Target, an RNA polymerase sigma factor from Aquimarina (possibly a single domain): MSSFGDLFSIPDEKKSSIVLKEAKSLTDEELVERIKESKNQLLFGVLYERFSKKVYSKCYDFVKNEDEAEDLSQDIFMKLYTKLEGFQGRAKFSTWLYAFTYNFCINFLNRDKNKKLTSFSEKLKNKDYEIVSEELELDEDFFEIKLSKLEKALEMIAPEDKALLMLKYHDNIPVKELQTLFNINESALKMRLKRARIKAVKAHDKLT

Starting nanobody, numbered sequentially rather than by an antibody scheme: EVQLVESGGGLVQAGGSLRLSCVASGITSRLFYMAWYRQPPGNERDWVATILGRETYYADSVKGRFTVSRDNAKNTLYLQMNSLEPEDTATYYCWDLTRGIWGQGTLVTVSS

Structure prediction before any mutation:
Amino acid sequence: MSSFGDLFSIPDEKKSSIVLKEAKSLTDEELVERIKESKNQLLFGVLYERFSKKVYSKCYDFVKNEDEAEDLSQDIFMKLYTKLEGFQGRAKFSTWLYAFTYNFCINFLNRDKNKKLTSFSEKLKNKDYEIVSEELELDEDFFEIKLSKLEKALEMIAPEDKALLMLKYHDNIPVKELQTLFNINESALKMRLKRARIKAVKAHDKLT
Amino acid sequence: EVQLVESGGGLVQAGGSLRLSCVASGITSRLFYMAWYRQPPGNERDWVATILGRETYYADSVKGRFTVSRDNAKNTLYLQMNSLEPEDTATYYCWDLTRGIWGQGTLVTVSS
């Protein structure tokens, strides 16, 4: 009947092929703008094809479970469809998407905690945010940690700190883009990065 | 390139069950936005069920009897059809809305 047919119309197969062919040549930013203007589901499909593997991999890095990573990545793309209006083009779309992904993963990891358990981040802020002279030497040690040991250490620190380090060092996003993304100045961002690195070194030292 | 191939159709008695499969080949990403449609003999295609991410939606005529699911390890969409009725007789098609392609269809015949 009309209510069901209106929900999922059968597209013209030739028009769909033309739309998809044209979309392949668009930059990520152009594609997103086209999706926002038209609300075309086929164009969103092109965006999904470009990023689904990367989003899944990032989810897996946080939850370490194939089924949970699959569910989480699917939920991220479901939410992304409605949140694309929030992308304003101030940073690369990939940078914005990766931060969006990590934020979703952080919220997932904190889902069973009340506000007192999210104070886990507050404990880390209040306790470990003063950098003392001994910690300055620890910061230098961060770059000497073996990758396999670093991955384990990152599981022991707050997911917010892990996400910041992943954006900077795994995703290779420049400080300038992170400044724009988070709307903070260079010195504040560098200080947050330094604190996150020190926490990773401390976590690594506890493993040995 | 990308192809969808349905299978699992056949002849079944009213009250019976069938499980349809739709295997996607030539894809580089996981299945996300997929649907089942059916075309009864001499009629237009009708929507049956949709899976979008982890959410599922069903036409009123099949709610409670049909279940759509997905196995991304196998790039396969499923339609579990229970309590089949003669009016469920149709060619069943899977549709990948993400990629804009249809399968070839698989015939389901439900006899009284």

All structures and binding changes here were computed, not measured.

## Mutant 1

Two CDR3 mutations came first: T to V at position 98 and G to A at position 100. The starting nanobody could not be placed reliably, so the old contacts were unknown. Predicted engagement of the target intensified greatly, and both mutations were kept. V98 lay against target G45, Y48 and E49, and A100 against target L20. Added nonpolar surface probably helped seat the loop, though neither mutation was tested alone.

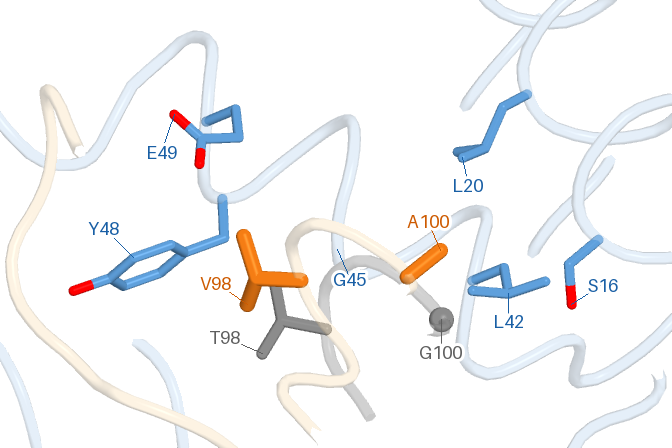
T to V at position 98 and G to A at position 100 (old side chains gray, new orange), with target L20, G45, Y48 and E49 (blue). Here and below, any dashes link polar atoms that lie close in one sampled model; the text follows the consensus of the predictions, so the two can differ.

## Mutant 2

L to S at position 52 (CDR2) accompanied V to S at position 98. The leucine had touched target M78, and the valine target G45, Y48 and E49. Interaction was predicted to be disfavoured relative to the best design so far. Both serines only grazed those partners, and binder Y37, W47 and L97 also lost contacts. Small polar side chains probably covered these surfaces poorly.

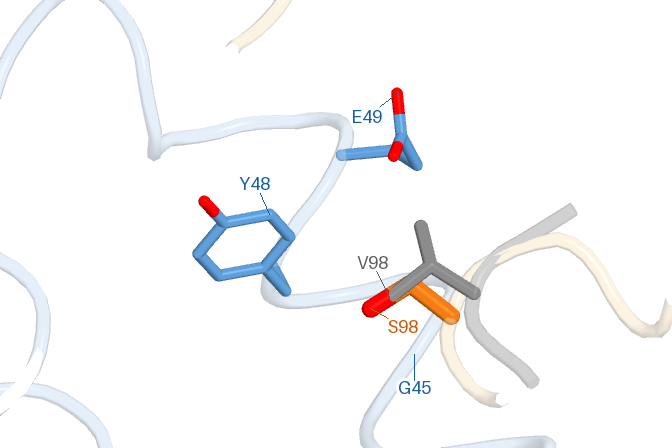
V to S at position 98, with target G45, Y48 and E49.

## Mutant 3

This mutant combined G to N at position 53 (CDR2) with R to K at position 99 (CDR3). G53 had skimmed target Q74 and M78, while R99 had formed a salt bridge with target E49. Set against the best design so far, it was a much weaker predicted binder. No dependable binding mode emerged. Asparagine may have crowded the turn, or lysine may have paired less well with E49.

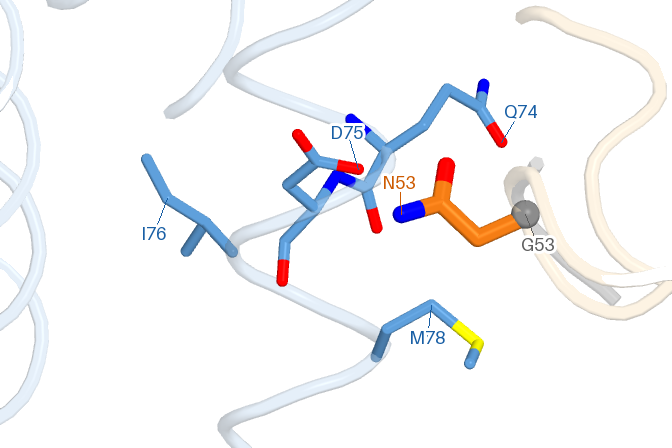
G to N at position 53, overlaid on the earlier pose, with target Q74 and M78.

## Mutant 4

S to Q at position 29 (CDR1) came with L to Q at position 97 (CDR3). S29 had hydrogen-bonded to target E49, and L97 had rested on target Q41 and L42. Modelled engagement persisted essentially unchanged, and neither mutation was kept. Q29 hydrogen-bonded to target S52 and the backbone of E49 and K53, while Q97 made only glancing contacts. A gain at one site may have offset a loss at the other.

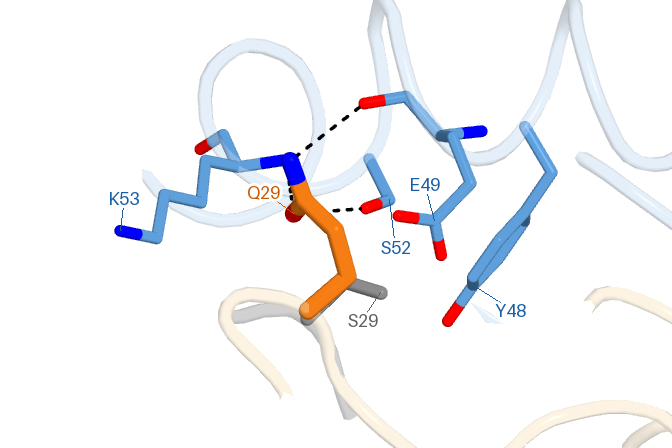
S to Q at position 29, with target E49, S52 and K53.

## Mutant 5

The mutations were L to M at position 31 (CDR1) and R to K at position 54 (CDR2). The L31 backbone had hydrogen-bonded to target Q74, and R54 had formed salt bridges with target D71 and D75. Computed interaction was strongly disfavoured. M31 kept the backbone bond, but K54 bridged only to D75. Arginine's broad guanidinium group can span two carboxylates, which may explain the drop, though methionine could have contributed.

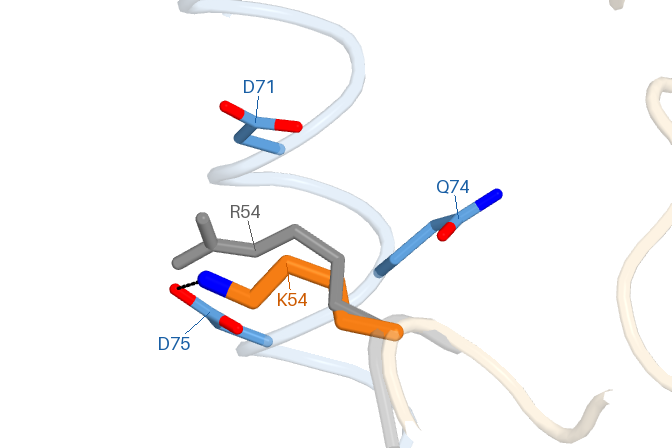
R to K at position 54, with target D71, Q74 and D75.

## Mutant 6

G to D at position 53 was paired with L to M at position 97. The glycine had lightly touched target Q74 and M78, and the leucine had met target Q41 and L42. The mutant was a far weaker predicted binder than the best design so far. It could not be positioned reliably. Both replacements of G53 shared this result, suggesting a need for glycine's size or flexibility, although neither was isolated.

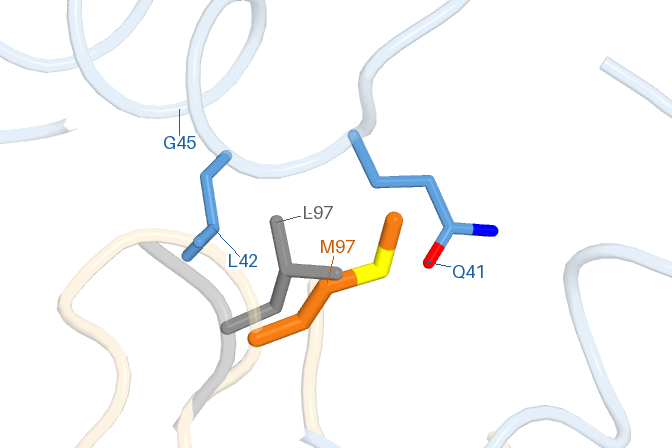
L to M at position 97, overlaid on the earlier pose, with target Q41 and L42.

## Mutant 7

Y to G at position 33 (CDR1) accompanied L to V at position 97. Y33 had hydrogen-bonded to target Q41, and L97 had contacted target Q41 and L42. Predicted engagement stayed about level, and the mutations were not retained. G33 had no stable partner, V97 met target F8, and binder Y37, W47 and V98 lost contacts. The contacts did not explain why this cost so little.

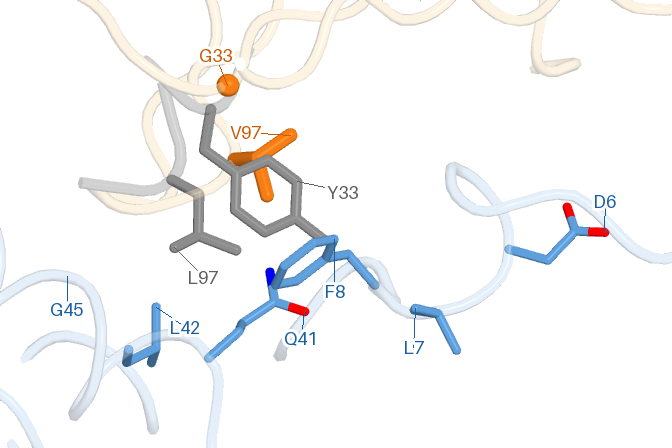
Y to G at position 33 and L to V at position 97, with target F8, Q41 and L42.

## Mutant 8

The sole mutation was R to W at position 30 (CDR1). R30 had formed a salt bridge with target E70, leaned on target Y56 and hydrogen-bonded through its backbone to target Y48. Interaction was heavily disfavoured in the model. W30 preserved the Y48 and Y56 contacts, and binder T28 gained a backbone bond to target K53, but E70 lost its salt bridge. An aromatic ring apparently could not replace the positive charge.

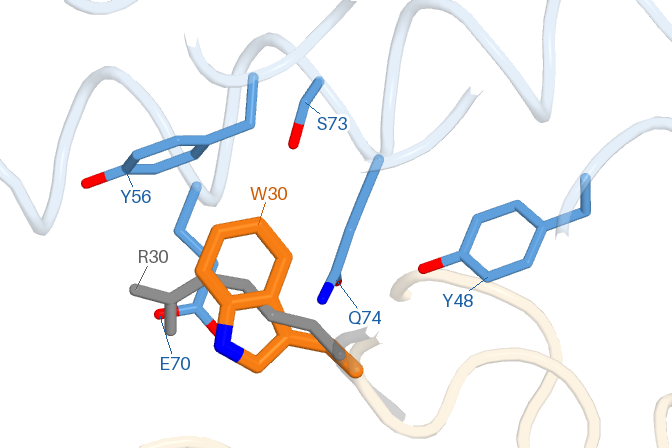
R to W at position 30, with target Y48, Y56 and E70.

## Mutant 9

S to F at position 29 was combined with V to I at position 98. S29 had hydrogen-bonded to target E49, and V98 had sat against target G45, Y48 and E49. Compared with the best design so far, this was a much weaker computed binder. Its placement was too uncertain to assign contacts. Either larger side chain might have crowded the target helix around E49.

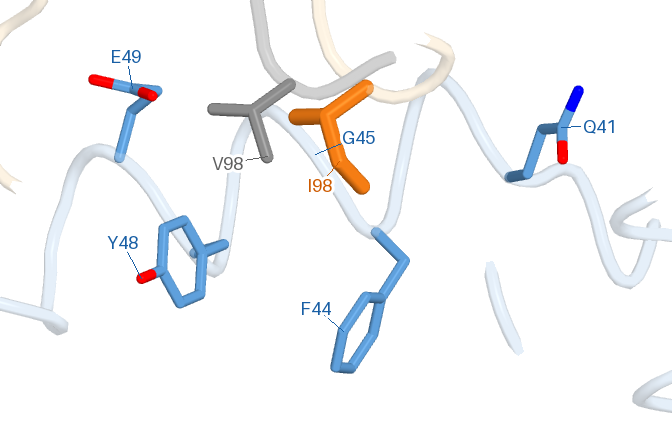
V to I at position 98, with target G45, Y48 and E49.

## Mutant 10

Here V to I at position 98 came with Y to D at position 57 (CDR2). V98 had covered target G45, Y48 and E49, and Y57 had touched target L7. Predicted engagement waned sharply. D57 met target F4 instead, I98 lost E49, and binder A100 left target L20. Isoleucine's extra carbon may have displaced CDR3, but putting a charge beside hydrophobic residues could also have hurt.

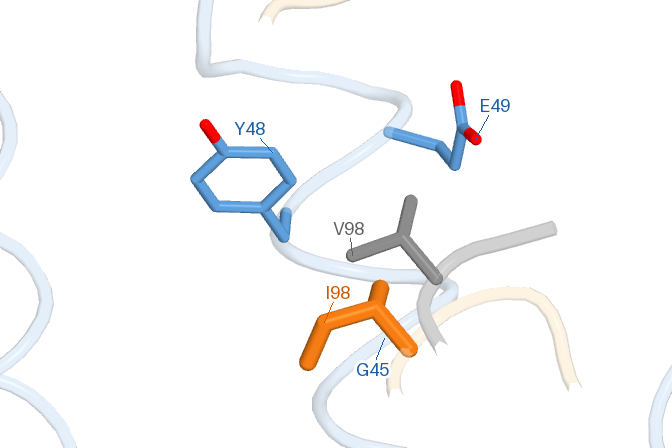
V to I at position 98, beside target G45, Y48 and E49.

## Mutant 11

This mutant carried Y to W at position 33 and E to K at position 55 (CDR2). Y33 had hydrogen-bonded to target Q41, and E55 had lain against target M78. Interaction was predicted to be favoured, and both mutations were carried forward. W33 lost the hydrogen bond but touched target Q41, F44 and Y81, while K55 stayed on M78. The larger ring may have buried more aromatic surface, or lysine may have suited the acidic helix bearing target D71 and D75.

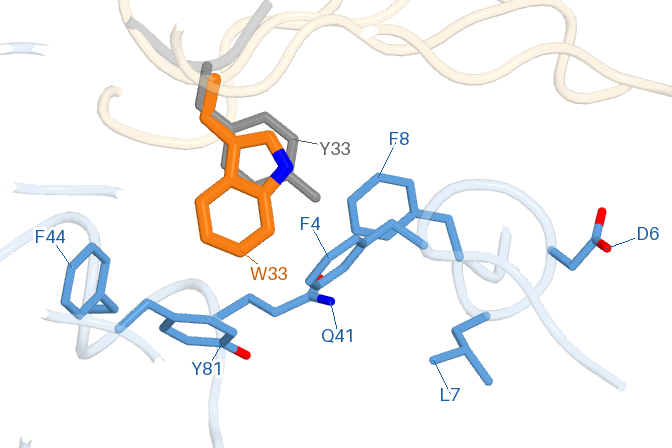
Y to W at position 33, with target Q41, F44 and Y81.

## Mutant 12

T to P at position 28 (CDR1) accompanied A to F at position 100. The T28 backbone had hydrogen-bonded to target K53, and A100 had nestled against target S16 and L20. The mutant was a far weaker modelled binder than the best design so far. P28 kept its bond and touched target E49. F100 traded L20 for target P11, E13 and L42, while binder W33 and Y37 lost contacts. The ring may have shifted the binder, though proline's effect was not separated.

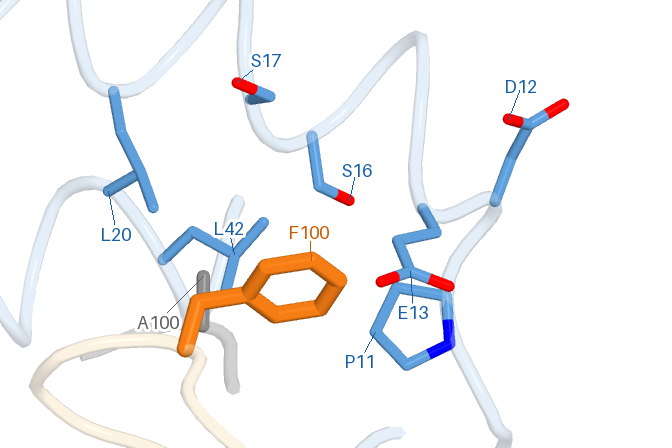
A to F at position 100, with target P11, E13, S16 and L42.

## Mutant 13

L to I at position 52 was made alone. In the best design so far, this leucine rested on target F4. Computed engagement intensified markedly, and the mutation was kept. I52 still touched F4, while binder T28 gained a hydrogen bond to target E49 and binder Y57 reached target S2. Branching nearer the backbone may have settled CDR2, but the local contacts did not explain so large a gain.

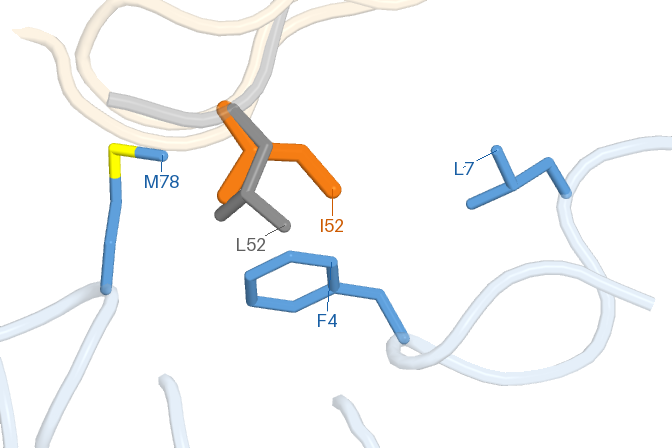
L to I at position 52, with target F4, L7 and M78.

## Mutant 14

Both mutations lay in CDR2: T to N at position 50 and R to G at position 54. T50 had brushed target L7, and R54 had paired with target D71 and D75. Predicted interaction was strongly disfavoured. N50 met L7 more fully, but G54 only grazed target M78, and binder Y57 moved from target S2 and L7 to F4. Losing the salt bridges was the likeliest cause, consistent with the earlier lysine mutant.

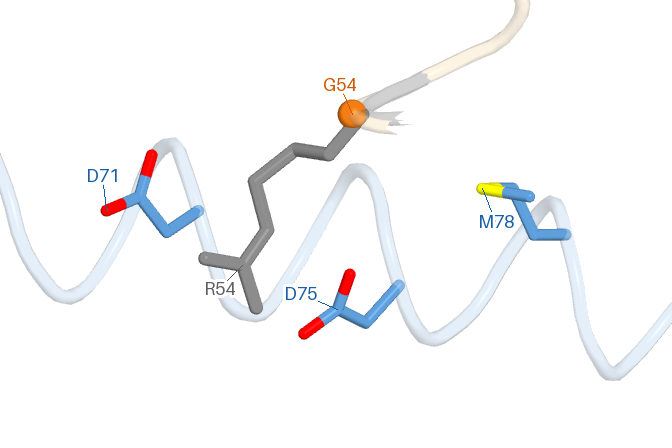
R to G at position 54, with target D71, D75 and M78.

## Mutant 15

A to Y at position 100 replaced the methyl group touching target S16 and L20. Against the best design so far, the mutant was a much weaker predicted binder. Y100 hydrogen-bonded to S16 and also reached target P11, E13 and L42, but binder F32 lost target F44 and binder W47 lost target L7. As with phenylalanine, bulk here seemed to add local contacts at the expense of packing elsewhere.

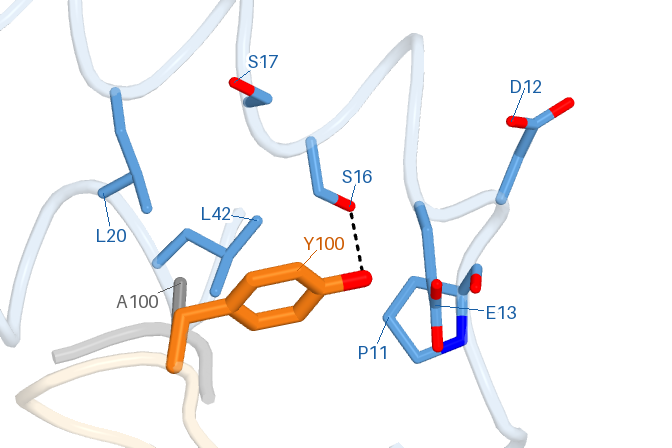
A to Y at position 100, with target P11, E13, S16 and L20.

## What the predictions favoured

Mutant 13 was the best overall, with far stronger predicted binding than the start. It carried the new residues W33, I52, K55, V98 and A100.

Final sequence: EVQLVESGGGLVQAGGSLRLSCVASGITSRLFWMAWYRQPPGNERDWVATIIGRKTYYADSVKGRFTVSRDNAKNTLYLQMNSLEPEDTATYYCWDLVRAIWGQGTLVTVSS

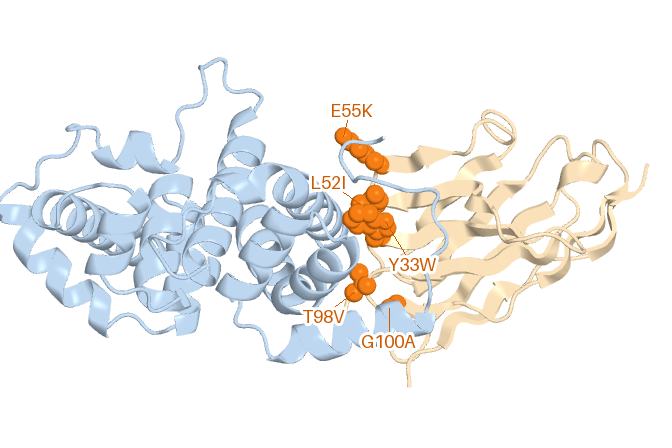
The final complex, with the target pale blue, the binder pale orange and side chains differing from the start as orange spheres.

The predictions favoured compact nonpolar residues in CDR3: valine at 98 against target G45 and Y48, and alanine at 100 against target S16 and L20. They also favoured positive charges facing the target's acidic helices, with binder R30 at E70, R54 at D71 and D75 and, less certainly, R99 at E49.

Isoleucine suited position 52 beside target F4, while W33 and K55 were supported only as a pair. Binder F32 covered target F44, Y48, F77 and M78, and framework Y37, W47 and W102 held the target's N-terminal loop, though these were never varied. Position 97 appeared more tolerant.

The predictions argued against aromatic bulk at 100 and replacing R30 with tryptophan. From paired mutations only, they also suggested avoiding serine or isoleucine at 98, serine at 52, aspartate at 57, and any loss of G53 or R54.